Design review of a minibinder against a bacterial cyclase family protein

A phenylalanine on a helix is the most distinctive residue at this site on the target, a bacterial cyclase family protein. Near it lie a leucine and a methionine from another helix, with polar and charged side chains around them.

Target sequence: MEIYDITQELFSGRIFPGDMAPRYERVKETTKGDVCNLTVLHMCAHNGTHIDAPFHFIDGGKTVDQIDLRRVIGECTVVEHEGVLTSEDVQRIMLKGKERILLKGKTVVSFEAAQEFNHFGVLLVGNESQTVGPEDSAMQVHLELLSNEVVLLEGINLSNVPEGDYFLFAAPLNLGGADGAPCRAVLTRS

Starting binder, 66 residues: SERLRRFYKRFKYLMELFKDDPEKLIEVYEVMMEQLDEMDDEDPEEVEELREEMEEIFEERLRKNQ

In silico complex, binder last:
């Protein structure tokens, strides 16, 4: 079984502009005479590799603890794309792809592509950047996908992952009432 | 099953999207029938019923392009 860890290391990971950087405090240290090492973690729910829940942009939307885990665990397709993803690109991808799509490369999901993903009923879209969509209109793309309960998996690392089909494990932390959460994202292939 | 329902919705969407393009209709039909044949873990009766519905839709779309 091949295993690909597609998760950023949190403290050296990319940070979306304006978001809090993750940090930690080692509050107990065995080298200082404590009985154990203990770390307090301080982070934004959207740091590093993370999942967006509908509540992130939608009042009354599902929170991260309410996401159906069948959306984040299952067959996926890794597709390499550089630049703007169009509705025609989505048609080609979804005809042969599985129901969860991971976009490898510097991919920008256009609003028209987001609409097309919704027409196909995609369960999850993953992207290597800390956000999905154009820098100047990411909100509209998020709203389109999240309003159809598409799970957004952001900040993944696919650099060592060839295109093809895999099994995804990307369950977020069970943070009651939260708008998103970090996850340890992993692909397997027999 | 939910997977078969999503599959059928996708097929119907593509048949409508390419309704005036018989080469694309044939391509979609062939690809998706092969995908359906690979769903060994689904109920065979549900799969056969869906195959018959897909064939009927496809034949009607081709007929409208003649």
């Amino acid at each position: 079984m091949e295993i690909y860890d597609i998760t950023q290391e949190l403290f050296s990971g990319r940070i979306f502009p304006g978001d809090m950087a993750p940090r930690y405090e080692r509050v107990k240290e065995t080298t200082k005479g404590d009985v154990c090492n203990l770390t307090v973690l301080h982070m934004c729910a959207h740091n590093g590799t993370h999942i967006d829940a509908p509540f992130h942009f939608i009042d009354g939307g599902k929170t991260v603890d309410q996401i159906d885990l069948r959306r984040v665990i299952g067959e996926c397709t890794v597709v390499e794309h550089e630049g703007v993803l169009t509705s025609e690109d989505v048609q080609r991808i979804m005809l042969k792809g599985k129901e969860r799509i991971l976009l490898k490369g510097k991919t920008v999901v256009s609003f028209e592509a987001a609409q097309e993903f919704n027409h196909f009923g995609v369960l999850l879209v993953g992207n290597e950047s800390q956000t999905v969509g154009p820098e100047d209109s990411a909100m509209q793309v998020h709203l389109e996908l999240l309003s159809n309960e598409v799970v957004l998996l952001e900040g993944i690392n696919l650099s060592n992952v060839p295109e093809g089909d895999y099994f995804l494990f990307a369950a977020p932390l069970n943070l009651g009432g939260a708008d998103g959460a970090p996850c340890r994202a992993v692909l397997t292939r027999s | 099953s939910e997977r078969l329902r999503r599959f059928y919705k996708r097929f119907k969407y593509l048949m409508e999207l390419f309704k005036d393009d018989p080469e694309k209709l044939i391509e979609v039909y062939e690809v998706m029938m092969e995908q359906l044949d690979e769903m060994d873990d689904e109920d065979p009766e549900e799969v056969e019923e869906l195959r018959e519905e897909m064939e009927e839709i496809f034949e009607e779309r081709l007929r409208k392009n003649q």

All structures and binding effects described here were predicted by computation, and none was measured in a laboratory.

In the starting model, the binder's first helix lay against the target's Phe120 and its second against the target's Leu95. Each step applied a set of swaps to the current lead, the best design up to that point, and was compared with it.

Step 1. The binder's Arg10 was swapped to Lys and Met33 to Ser. Arg10, in helix 1, had hydrogen-bonded to the target's Met94 backbone and rested on Phe120, while Met33, in helix 2, had no lasting contact. The pair came out ahead in the prediction and was carried forward. Lys10 kept the arginine's contacts and added packing and a backbone hydrogen bond at the target's Leu95. Its compact ammonium group may suit those backbone carbonyls, though the swap was not tested alone.

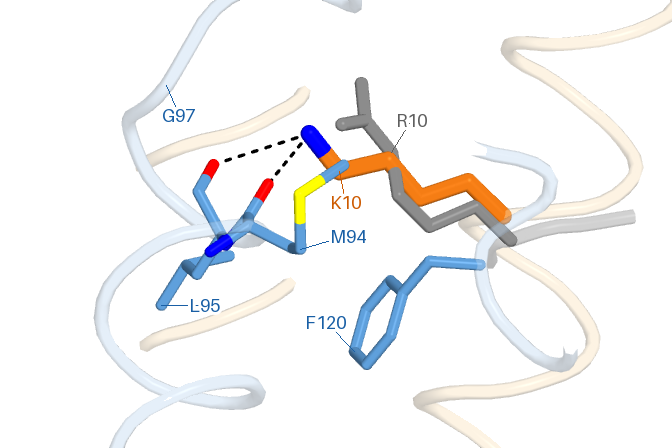
Arg10 to Lys near the target's Met94, Leu95 and Phe120, with the old side chain gray, the new one orange and target residues blue. Each close-up shows one of several predicted models, with close polar atoms joined by dashes; the discussion ignores those that don't recur across predictions.

Step 2. The binder swaps were Tyr13 to His and Val31 to Ser. From helix 1, Tyr13 had lain against the target's Glu116, His119 and Phe120, hydrogen-bonding to Glu116 and His119. Val31, in helix 2, had touched the target's Leu95. Together the swaps were predicted to be harmful and were dropped. His13 lost the bond to His119, and Ser31 only grazed the target. The binder's Met32 left Leu95, and Lys10 traded its bond there for the target's Gly97 backbone. Several small losses may have added up.

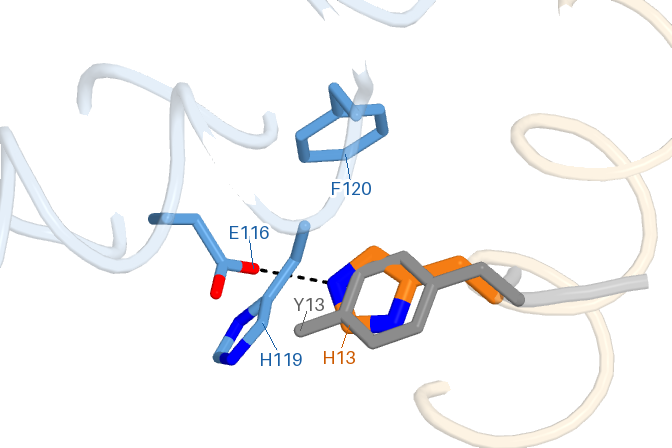
Tyr13 to His beside the target's Glu116, His119 and Phe120.

Step 3. This step changed Leu17 to Asn in helix 1 and Gln35 to Tyr in helix 2. Leu17 had leaned on the target's Gln91, and Gln35 had hydrogen-bonded to its Leu95 backbone. The variant came out far behind in the prediction. Asn17 hardly reached Gln91, and Tyr35 gave up the backbone bond to lie against the target's Lys98. Loosening both helices at once could explain the drop.

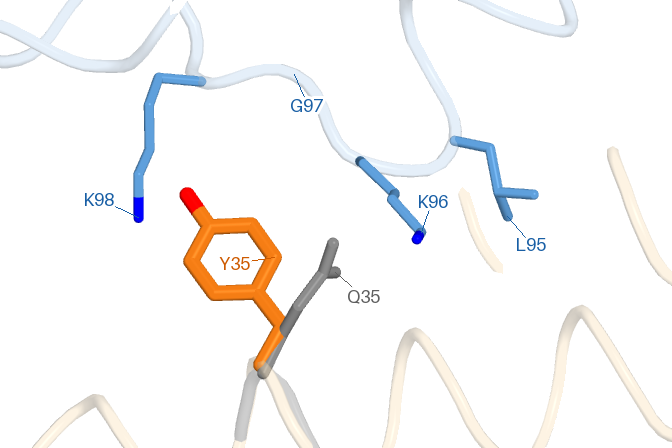
Gln35 to Tyr with the target's Leu95, Lys96, Gly97 and Lys98.

Step 4. Tyr13 to His, facing the target's Glu116, His119 and Phe120, was paired with Glu56 to Ala, at a helix 3 position with no regular target contact. The prediction was essentially level, and the current lead stayed. His13 again kept its packing and the Glu116 bond without bonding to His119, which suggested that the latter bond was dispensable.

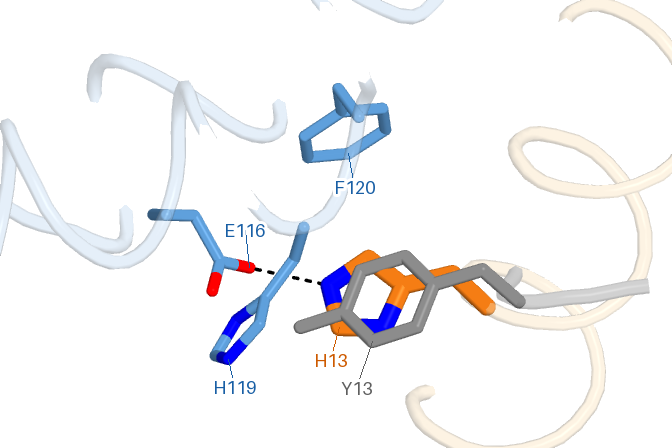
Tyr13 to His, shown against the target's Glu116, His119 and Phe120.

Step 5. Helix 1 took three swaps: Lys10 to Ser, Tyr13 to Ser and Leu14 to Met. All the old residues had touched the target's Phe120, and Lys10 and Tyr13 had also supplied hydrogen bonds. The set was predicted to be very harmful. The binder could no longer be placed reliably, so its contacts could not be read. Serine was perhaps too short to replace the larger side chains around Phe120.

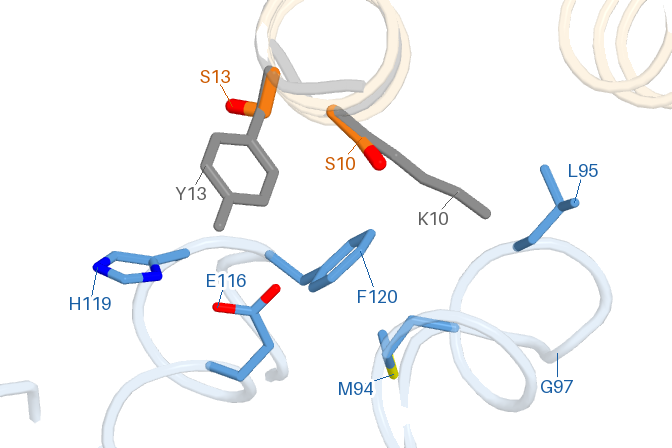
Lys10 to Ser and Tyr13 to Ser, overlaid on the earlier design's pose, near the target's Met94, Leu95, Glu116 and Phe120.

Step 6. The binder's Leu14, which had rested on the target's Phe120, went to Glu, and its Met32, which had rested on Leu95, went to Asn. These swaps were predicted to be harmless but were not kept. Glu14 still met Phe120, presumably through its methylene groups, while Asn32 only brushed Leu95 and the binder's Lys10 lost its hold on that residue. Those particular Leu95 contacts appeared expendable.

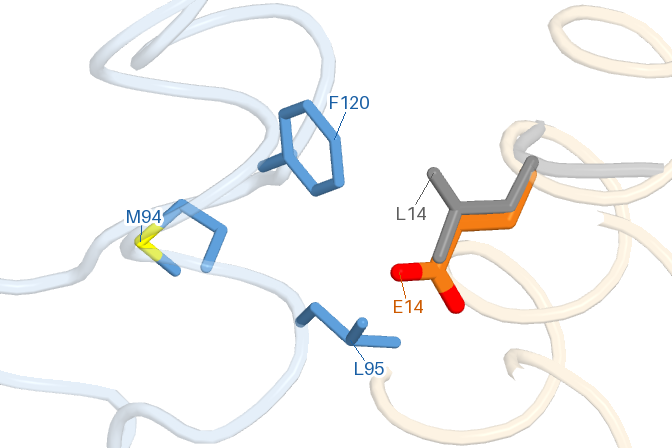
Leu14 to Glu near the target's Met94, Leu95 and Phe120.

Step 7. The swaps were Arg3 to Lys, Arg6 to Leu and Tyr13 to Lys, all in helix 1. Arg3 had skimmed the target's Glu75 and Glu99, Arg6 had formed a salt bridge with Glu99 and touched Leu123, and Tyr13 had bonded to Glu116 and His119. In the prediction this design fell far behind, with no dependable placement on the target. Losing the salt bridge and the tyrosine's contacts together was a plausible cause.

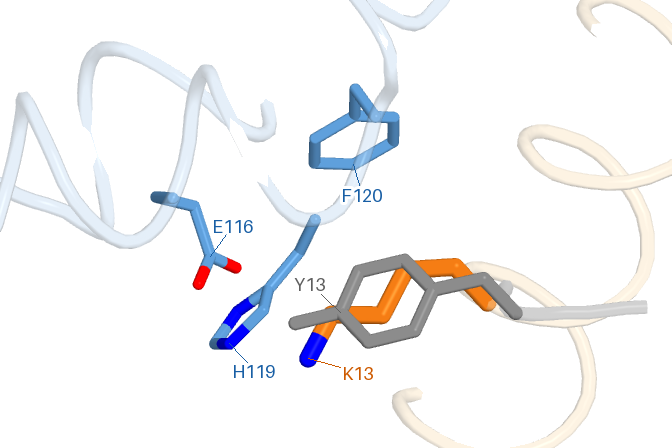
Tyr13 to Lys with the target's Glu116, His119 and Phe120.

Step 8. Lys10 to Arg and Tyr13 to Arg replaced the binder residues that had bonded to the target's Met94 and Leu95 backbone and to its Glu116 and His119, respectively. The combination was predicted to be strongly harmful. Arg13 made a salt bridge with Glu116, but Arg10 bonded to the target's Gly97 backbone instead, and the binder's Val31 and Met32 came off Leu95. The long arginines may have shifted the binder at a cost the salt bridge could not repay.

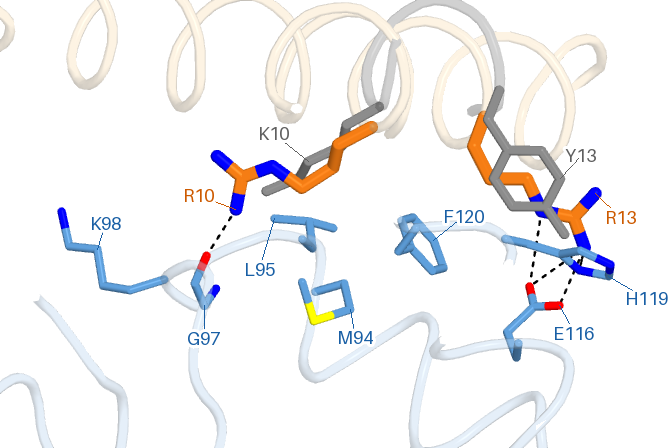
Tyr13 to Arg and Lys10 to Arg among the target's Leu95, Gly97, Glu116, His119 and Phe120.

Step 9. The binder changed at Tyr13 to Asn, Leu17 to Ile and Val28 to Ala. On the target, Tyr13 had covered Glu116, His119 and Phe120, Leu17 had met Gln91, and Val28 had met Leu95 from helix 2. The prediction hardly moved, leaving the current lead in place. Asn13 bonded to the His119 backbone, Ile17 added contact with Phe120, and Ala28 still touched Leu95. The binder's Leu14 and Phe18 replaced its Lys10 and Met32 against Leu95, so gains may have offset losses.

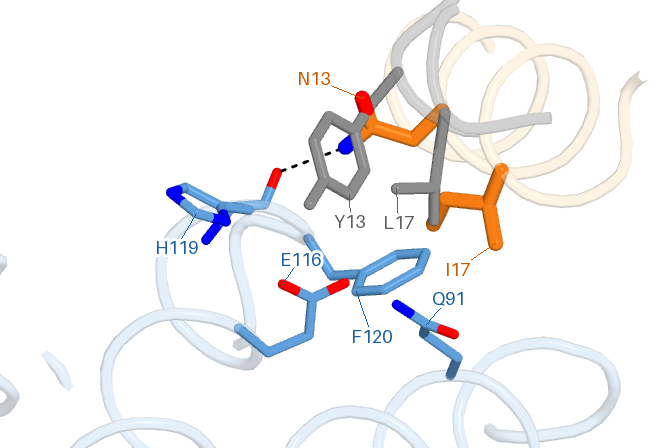
Tyr13 to Asn and Leu17 to Ile near the target's Gln91, Glu116, His119 and Phe120.

Step 10. Helix 1 received Tyr13 to His, Leu14 to Phe and Phe18 to Tyr. Tyr13 had bonded to the target's Glu116 and His119, Leu14 had touched only Phe120, and Phe18 had scarcely reached Gln91. This variant came out ahead in the prediction and became the current lead. Phe14 spread across the target's Gln91, Met94, Leu95 and Phe120, while His13 kept the Glu116 bond and Tyr18 stayed marginal. The broad ring at position 14 probably filled the hydrophobic patch better, although no variant isolated it.

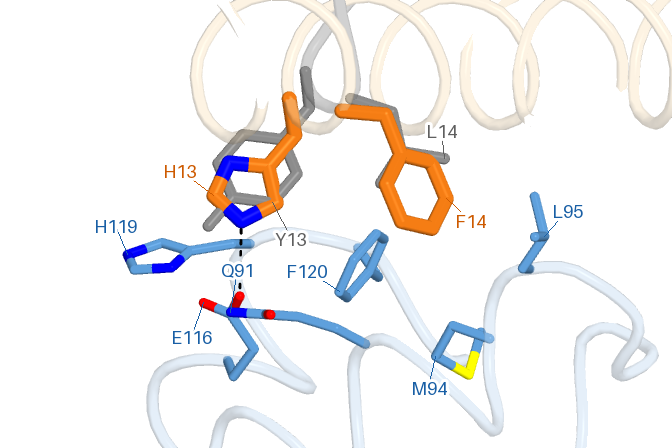
Tyr13 to His and Leu14 to Phe with the target's Gln91, Met94, Leu95, Glu116, His119 and Phe120.

Step 11. The binder swaps were Lys9 to Arg, Tyr18 to Glu and Val28 to Arg. Lys9, in helix 1, had hydrogen-bonded to the target's Asn118 backbone, Tyr18 had brushed Gln91, and Val28 had sat against Leu95. The set was predicted to be harmful. Arg9 added a bond to the target's His119 backbone, Glu18 made no lasting contact, and Arg28 still touched Leu95. These contacts did not clearly explain the loss, though a charge beside that leucine may have been costly.

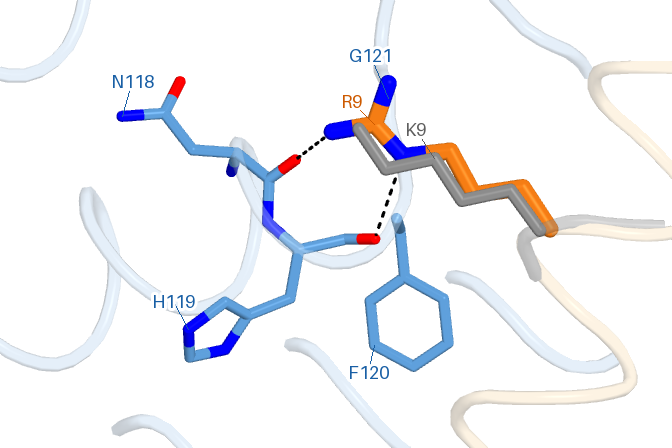
Lys9 to Arg beside the target's Asn118, His119, Phe120 and Gly121.

Step 12. Val31 to Ser, facing the target's Leu95, came with Asp43 to Pro, at a binder loop position without steady target contact. The predicted effect was neutral, and neither swap was kept. Ser31 stayed against Leu95, and the binder's Arg3 gained a salt bridge with the target's Glu75. In this setting, position 31 seemed to tolerate a small polar residue.

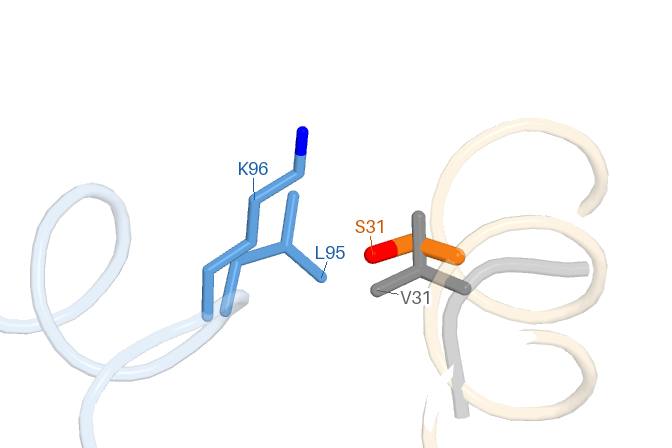
Val31 to Ser next to the target's Leu95 and Lys96.

Step 13. Asp40 to Thr, in a binder loop, was joined by Glu55 to Lys, in helix 3. Neither old residue had engaged the target. The design drew about even in the prediction and was set aside. The new side chains also stayed off the interface, which probably explained the lack of change.

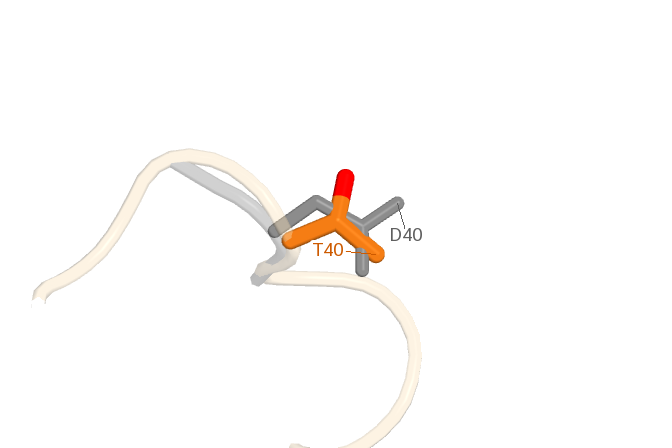
Asp40 to Thr, with no target residue close enough to draw.

Step 14. Asp43 to Pro, in the binder loop, was paired with Arg61 to Ala, in helix 3. Neither position had held a target contact. The pair came out far behind in the prediction. Both new residues remained off the interface, and the contacts did not explain the result. Since Pro43 had been tolerated in step 12, Arg61 may have supported the binder's own fold.

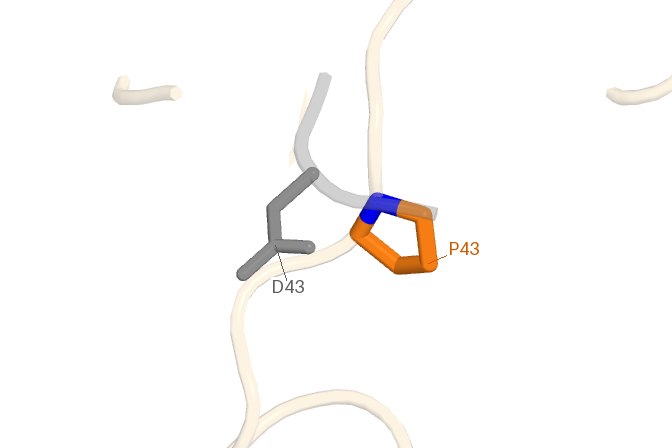
Asp43 to Pro, with the old binder overlaid on the new pose and no target residue near enough to show.

Step 15. The binder's Arg6 went to Gln and Leu17 to Val. Arg6 had paired with the target's Glu99 and touched Leu123, and Leu17 had rested on Gln91. The swaps were predicted to be harmful and were dropped. Gln6 lost steady contact, and although Val17 still met Gln91, the binder's Phe14 slipped off the target's Met94. The missing salt bridge was a likely contributor.

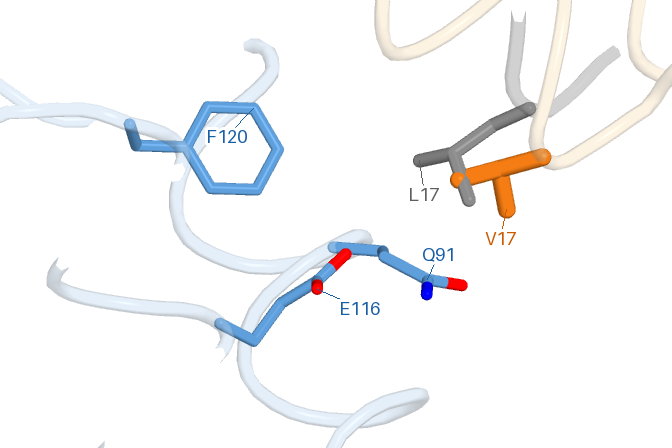
Leu17 to Val near the target's Gln91, Glu116 and Phe120.

The best design overall came from step 10 and finished far ahead of the start in the prediction, with a confidently modelled interface. It carried Arg10 to Lys, Tyr13 to His, Leu14 to Phe, Phe18 to Tyr and Met33 to Ser.

Final binder: SERLRRFYKKFKHFMELYKDDPEKLIEVYEVMSEQLDEMDDEDPEEVEELREEMEEIFEERLRKNQ

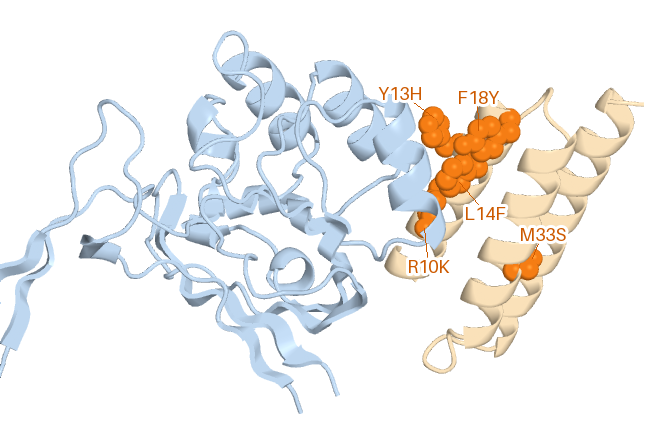
The final complex, with the target pale blue, the binder pale orange and side chains that differ from the start as orange spheres.

The predictions favored a binder that covered the target's Met94, Leu95 and Phe120 and made polar contacts around them. On binder helix 1, that meant a broad aromatic ring at position 14, Lys10 bonding to the target backbone, Arg6 pairing with the target's Glu99, and Lys9 reaching its Asn118 backbone. Position 13 accepted the neutral hydrogen-bonding residues Tyr, His and Asn, and position 17 accepted Leu or Ile. On helix 2, the predictions favored compact, uncharged residues at 28 and 31 against the target's Leu95, with Gln35 bonding to its backbone.

They disfavored designs with Lys, Arg or Ser at 13, Asn at 17, Arg at 28 or Tyr at 35, and those lacking Arg6 or Arg61. Each of those swaps came with others, so these warnings apply most firmly to the combinations tried.